A phenylalanine on one helix of the target sat amid the starting nanobody's hydrophobic contacts, with CDR1 and CDR3 both leaning on its ring. The target was a DUF6566 domain-containing protein from Candidatus Spechtbacteria, possibly a single domain of it. All structures and effects described here came from structure prediction and may not reflect real binding.

Target sequence: MSQQITYRGYKIETKVYQDKDTGKWVPRVAISALDEARNFEETPVTWEEEFDTQEEAENFALDGIEFYIDEKF

Starting nanobody: EVQLVESGGGLVRAGGSLRLSCAASLRPRYLRLLEVGWFRQDPGKEREFVAAIRWRSGTTSYPDSVKGRFTISKDNARNAVYLQMNNLKPEDTAVYYCAVWIPLFSPLEDLDYWGQGTQVTVSS

Here is the predicted structure of the unmutated complex.
Amino acid sequence: MSQQITYRGYKIETKVYQDKDTGKWVPRVAISALDEARNFEETPVTWEEEFDTQEEAENFALDGIEFYIDEKF
Amino acid sequence: EVQLVESGGGLVRAGGSLRLSCAASLRPRYLRLLEVGWFRQDPGKEREFVAAIRWRSGTTSYPDSVKGRFTISKDNARNAVYLQMNNLKPEDTAVYYCAVWIPLFSPLEDLDYWGQGTQVTVSS
């Protein structure tokens, strides 16, 4: 299951997945610019964290990418 | 913007101990996204990794040069990270920098912040 949100002109889709070796969930998103003129190629972002549930991993990834956007963009 | 303030440096004899502190001006919600650590540097040399702690999990890492002598820890209430340095040697003499970064895999530009550093001098 994935979520798709927009934040400060970026489209963010959650791409969390379950690691088959650990059974844990890994936070990951794909980020792209809403405005194609911004020359922002869709980019994967994966965190070096693992969670017991899909919901936890999704919430972590969304918090993480919003923080990143606020600090870098 | 994240600001880091180091303290606890000073002059100590070989074999002695020091405890460095690093306070972060960051909401606790965001600390759980970060890895925090210490680096050190002598003038004219490359910066050397010393210790790191992943805030959420508490997972720590150290290079062989300090393993068993240095311990990194965190204090959630104070938004602070500590480096306990035991059995200090003259070669541990350096400016010690606190740093924080996002532990991620991505083509995106890295996000990291650095303190101003605190001097540690270990005399024979």

Numbering runs sequentially along each chain, without an antibody scheme. The phenylalanine was target F67, in a helical face spanning F60 to K72. The site also took in a target strand, T43 to T46, and the acidic loop after it, W47 to F51. Each mutant was compared with the reference, the best design up to that point.

## Mutant 1: F105S

Binder F105, in CDR3, made a backbone-to-backbone hydrogen bond with target T46 and rested against E48. With serine there, the complex was predicted to be about as stable as before. The hydrogen bond survived while the E48 contact went, suggesting that the ring contributed little.

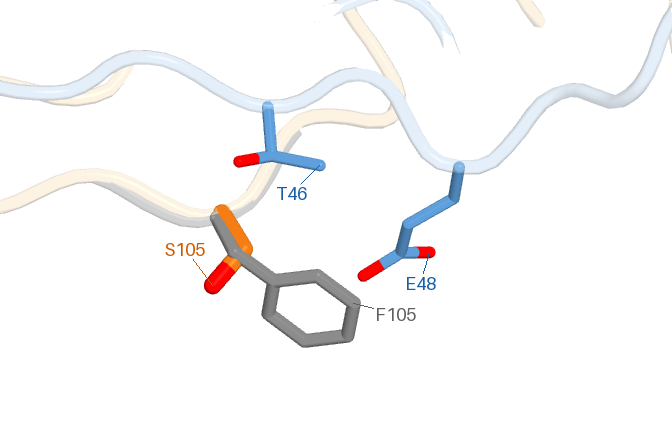
Binder F105S beside target T46 and E48, with the old side chain gray, the new one orange and target residues blue. Throughout, dashed lines are the polar contacts of just the one model drawn; some don't hold up in repeat predictions, and the text doesn't count them.

## Mutant 2: F105I

The same phenylalanine, lying by target T46 and E48, became isoleucine. In the model this neither helped nor hurt binding. Isoleucine kept both contacts, and a salt bridge from binder R29 to target D63 disappeared at no evident cost.

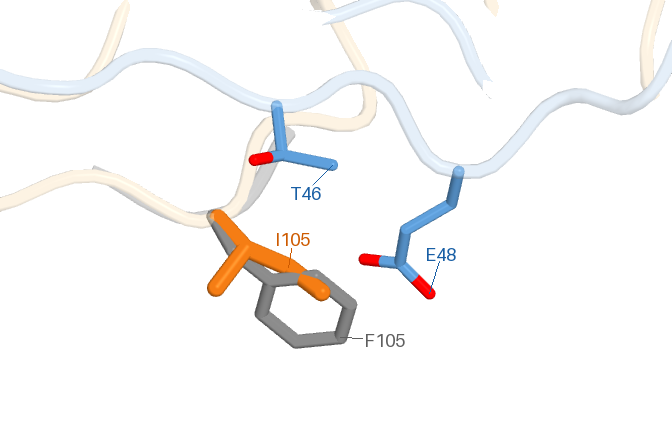
Binder F105I with target T46 and E48.

## Mutant 3: L33F

Binder L33, in CDR1, lay against target F60, D63, G64 and F67. Phenylalanine produced tighter predicted binding, and this mutant became the reference. The ring met the same residues, probably filling more of the space that G64, lacking a side chain, left between the two target phenylalanines. Elsewhere, binder L104 reached target Y68, while binder R29 lost its D63 salt bridge and R54 its packing against target E48.

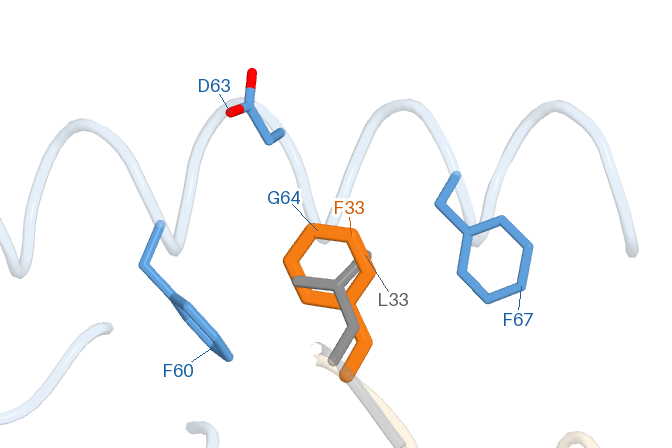
Binder L33F with target F60, D63, G64 and F67.

## Mutant 4: S57T

Binder S57, in CDR2, had no persistent contact with the target. The calculations indicated that threonine favored complex formation, and it joined L33F in the reference. T57 only grazed target E49, so the contacts did not explain the gain.

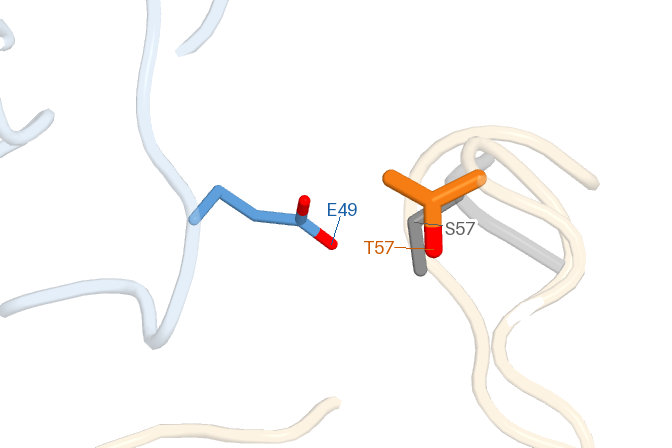
Binder S57T near target E49.

## Mutant 5: R56N

Binder R56, also in CDR2, formed a salt bridge with target E49, hydrogen-bonded to the E50 backbone and lay against F51 and F60. Asparagine brought a large predicted loss in binding. It touched and hydrogen-bonded to E49 alone. A short, neutral side chain apparently could not replace arginine's reach and charged head.

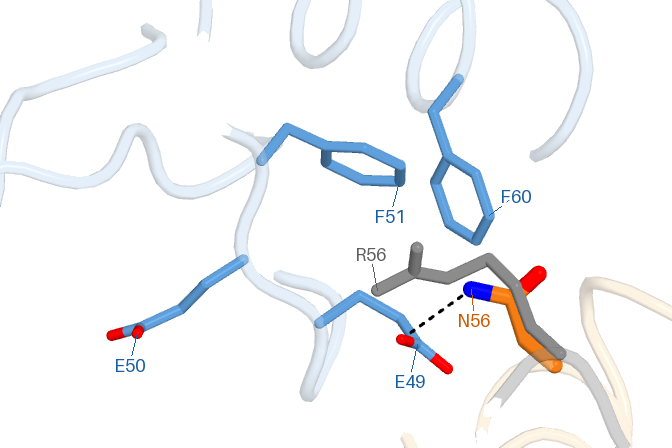
Binder R56N with target E49, E50, F51 and F60.

## Mutant 6: S106I

Binder S106, in CDR3, hydrogen-bonded to the backbone of target P44 and sat against V45. Given isoleucine, the nanobody was expected to bind worse. I106 merely brushed P44 and T46, and binder P107 came away from target T43 and P44. New packing, including binder F105 against target T46 and W47, did not compensate. A small hydroxyl-bearing residue probably helped seat CDR3 along the strand.

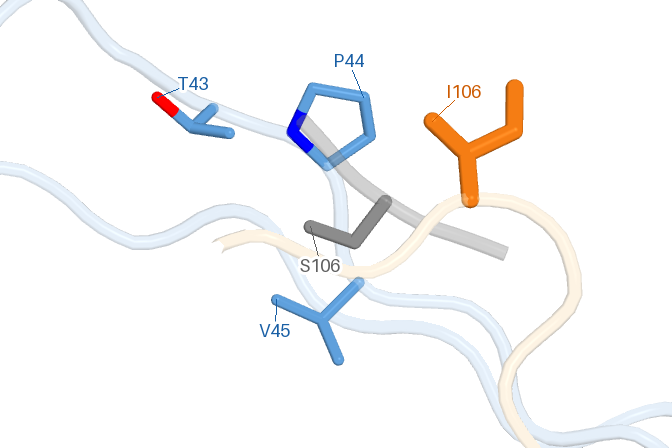
Binder S106I with target T43, P44 and V45.

## Mutant 7: D110G

Binder D110 hydrogen-bonded to target K72 through its own backbone. With glycine, the modelled complex was roughly as stable as the reference. G110 had only a glancing contact with K72, so neither the bond nor the carboxylate seemed essential.

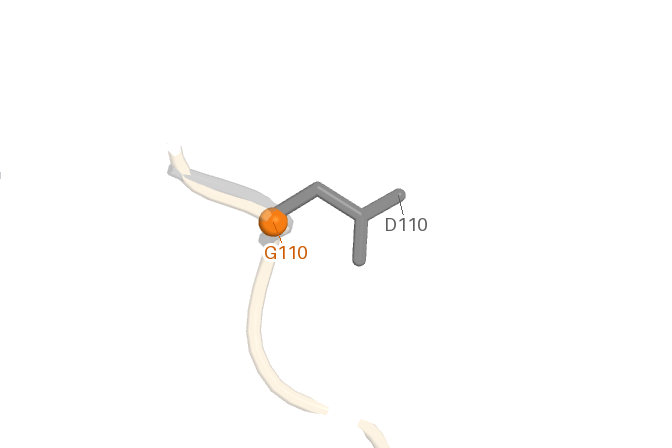
Binder D110G, with no target residue close enough to be drawn.

## Mutant 8: F105L

Leucine replaced binder F105, still bonded to the target T46 backbone and touching E48. This made no appreciable difference to predicted binding. Both contacts remained, consistent with a position that worked through its main chain.

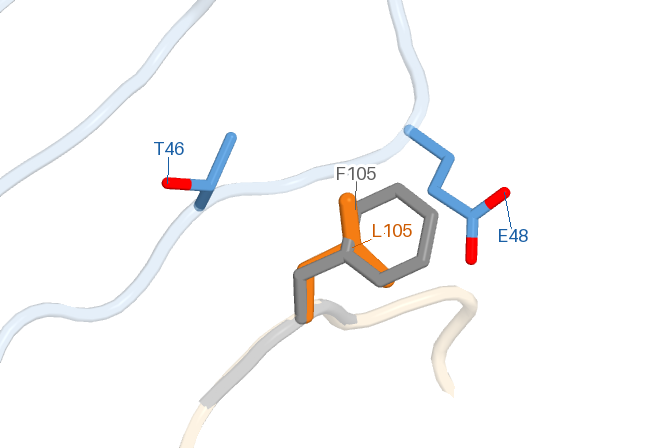
Binder F105L with target T46 and E48.

## Mutant 9: F105S

Serine was tried again at binder F105, next to target T46 and E48, now alongside L33F and S57T. Computed binding was essentially unaltered. As before, serine gave up the E48 contact and kept the backbone bond to T46.

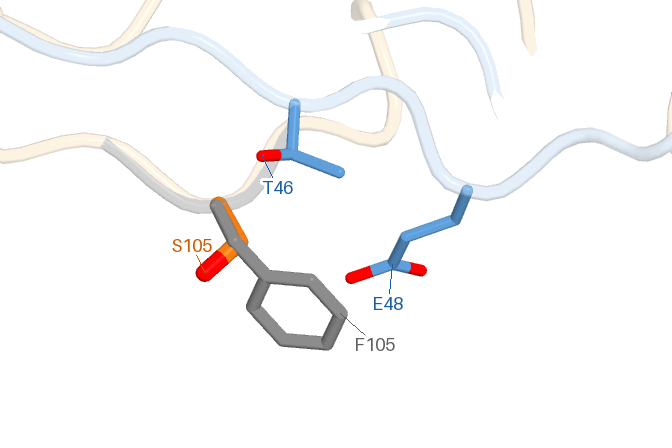
Binder F105S with target T46 and E48.

## Mutant 10: F105P

Proline next replaced binder F105, which paired with the target T46 backbone and leaned on E48. The calculations indicated that this disfavored the complex. P105 lay against target V45, T46 and W47, but the hydrogen bond was gone, probably because proline has no amide hydrogen to donate.

The disturbance spread: binder R54 and R56 lost their salt bridges to target E49, and R54 its bond to the E48 backbone. New links from binder R29 to target D63 and E66, and from binder V2 to target E71, did not make up the difference.

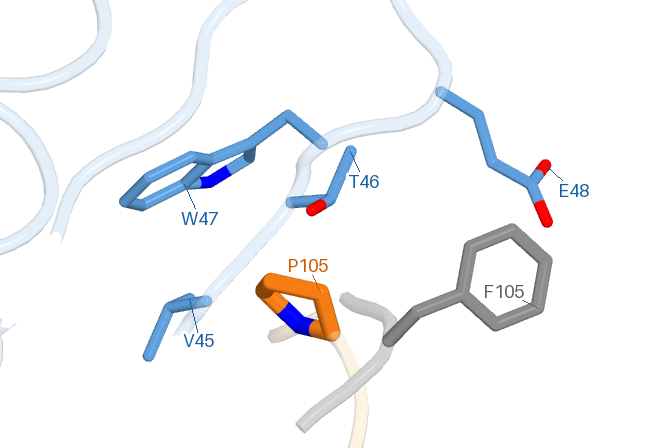
Binder F105P with target V45, T46, W47 and E48.

## Mutant 11: R56K

Lysine replaced binder R56, which engaged target E49, E50, F51 and F60. Despite the conserved charge, the predicted loss in binding was large. K56 retained only the F51 contact, and binder E35 ended up near the like-charged target E48. Together with R56N, this pointed to a need for the guanidinium group, whose flat, branched shape can serve a carboxylate and a backbone carbonyl at once.

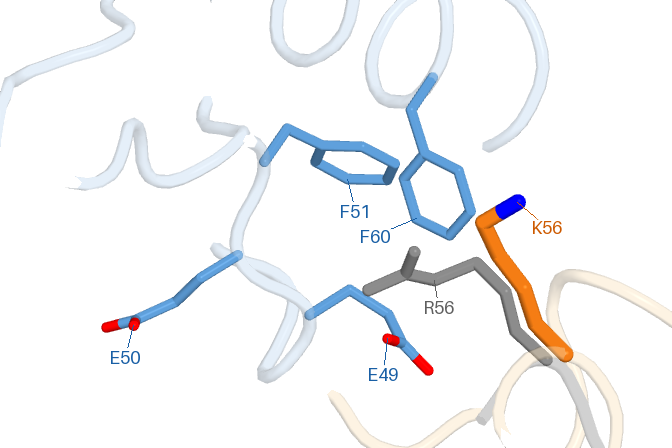
Binder R56K with target E49, E50, F51 and F60.

## Mutant 12: L111I

Binder L111, in CDR3, nestled against Y68, E71 and K72 at the end of the target helix. With isoleucine, the nanobody was expected to bind much as before. All those contacts persisted, so the side chain's exact branching seemed unimportant.

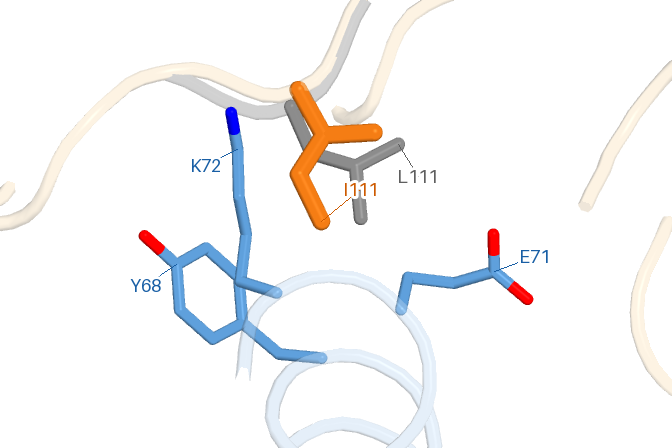
Binder L111I with target Y68, E71 and K72.

## Mutant 13: L34F

Binder L34, in CDR1, touched target F67 in the reference. Phenylalanine made the modelled complex more stable and was carried forward with L33F and S57T. F34 gained no new partner, but its larger, aromatic surface may have fitted better against F67.

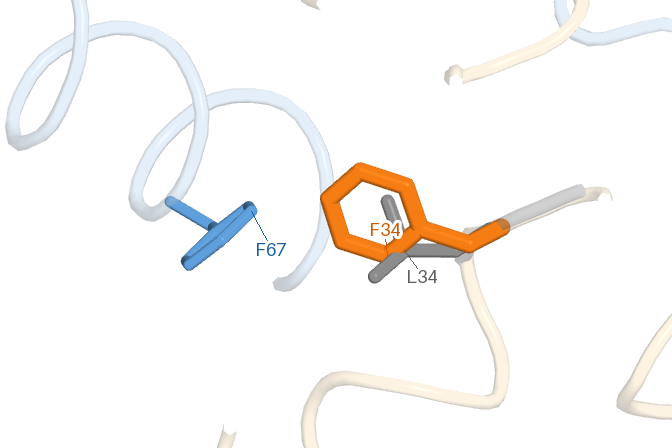
Binder L34F with target F67.

## Mutant 14: F105S

In the new reference, binder F105 made only its backbone bond with target T46. Serine here neither improved nor impaired predicted binding. The bond was again preserved, so the ring appeared dispensable in this background too.

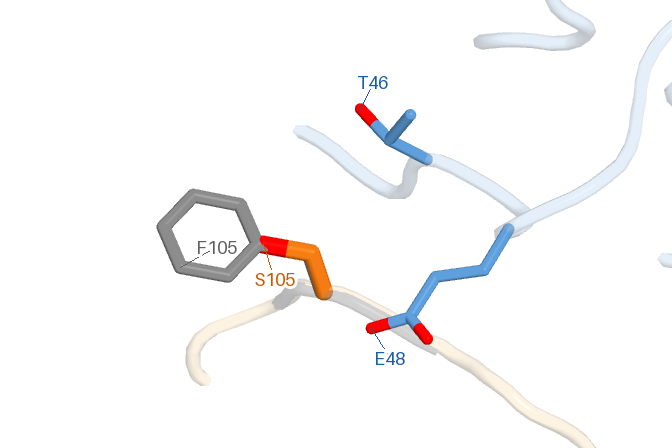
Binder F105S with target T46 and E48.

## Mutant 15: L111D

Aspartate replaced binder L111 against target Y68, E71 and K72. The result was weaker predicted binding. D111 kept just a faint contact with K72, binder L104 and L108 left target V45, and binder E109 lost its K72 salt bridge, although binder D110 and Y113 made new bonds to that lysine. A carboxylate was probably a poor fit beside the Y68 ring and acidic E71.

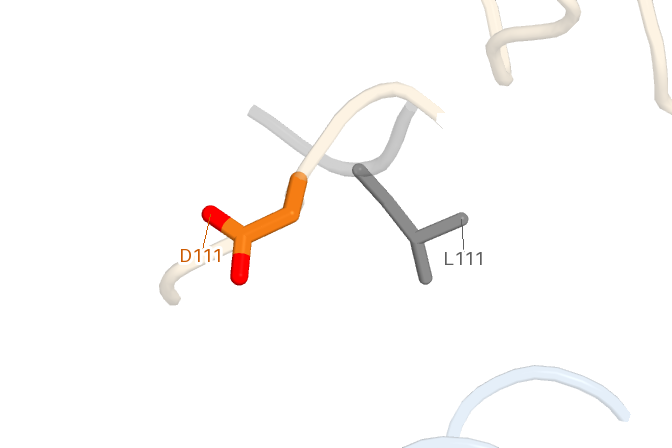
Binder L111D, with the old binder laid onto the new pose and no target residue close enough to be drawn.

## Mutant 16: L111V

The same binder leucine, covering target Y68, E71 and K72, was shortened to valine. The calculations found this about neutral for complex formation. V111 no longer reached E71 but held Y68 and K72, suggesting that nonpolar character mattered more than length.

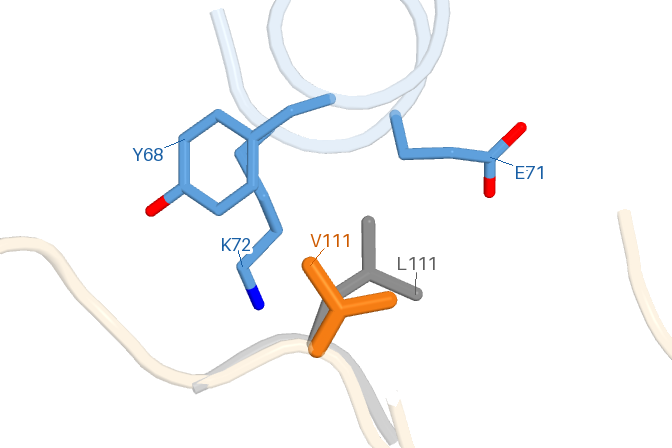
Binder L111V with target Y68, E71 and K72.

## Mutant 17: P107D

Binder P107, in CDR3, rested on target T43 and P44. Aspartate produced no net change in predicted binding. It only skimmed those residues, so the proline's packing probably added little.

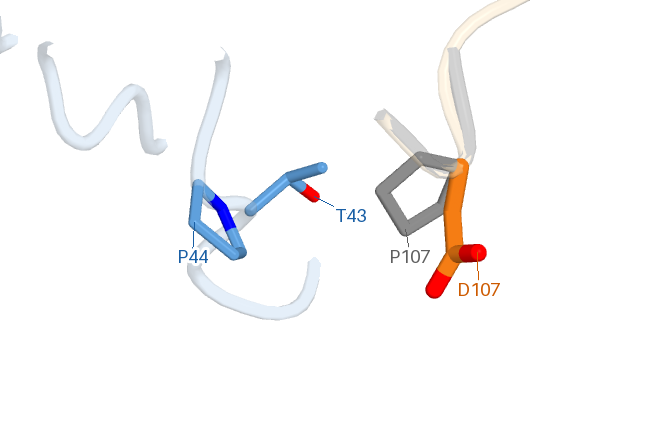
Binder P107D with target T43 and P44.

## Mutant 18: P103I

Binder P103, in CDR3, lay against target E48 and made a backbone-to-backbone hydrogen bond with it. With isoleucine, the nanobody was expected to bind about equally well. I103 lost both contacts and just grazed target T46. Binder F105 gained packing on T46, while binder D110 lost its bond to target K72. These contacts did not explain why the losses were tolerated.

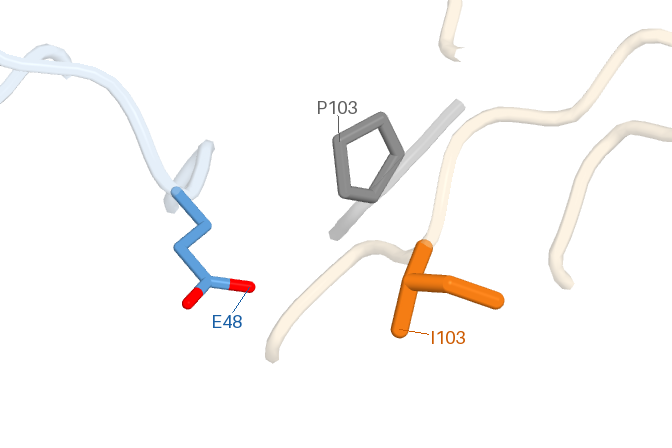
Binder P103I with target E48.

## The final design

The best design was mutant 13, carrying L33F, S57T and L34F. Its interface was modelled with confidence, and it was predicted to bind far better than the starting nanobody.

Final nanobody: EVQLVESGGGLVRAGGSLRLSCAASLRPRYLRFFEVGWFRQDPGKEREFVAAIRWRTGTTSYPDSVKGRFTISKDNARNAVYLQMNNLKPEDTAVYYCAVWIPLFSPLEDLDYWGQGTQVTVSS

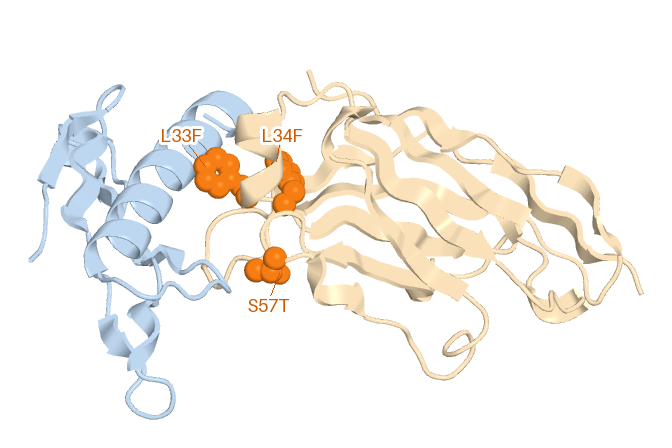
The whole final complex, with the target pale blue, the binder pale orange and side chains that differ from the start as orange spheres.

## What the predictions favored

On the target helix, the predictions favored aromatic bulk: binder F33 over F60, G64 and F67, and F34 against F67. Near target Y68 and K72, they favored a nonpolar residue at binder position 111, where leucine, isoleucine and valine all served. Binder L26, Y30 and I102 also surrounded target F67, and L104 and L108 spanned target V45 and Y68, but these were never varied.

At the target's acidic loop, the strongest preference was for arginine at binder position 56, reaching E49 and the E50 backbone. Threonine was preferred to serine at binder position 57, for unclear reasons. Along the target strand, the predictions favored serine at binder position 106, bonded to P44, and a backbone at 105 able to pair with T46, with wide latitude in side chain. Binder positions 103, 107 and 110 each tolerated the one substitution tried.

The substitutions to avoid, by these predictions, were lysine or asparagine at binder position 56 above all, then proline at 105, isoleucine at 106 and aspartate at 111.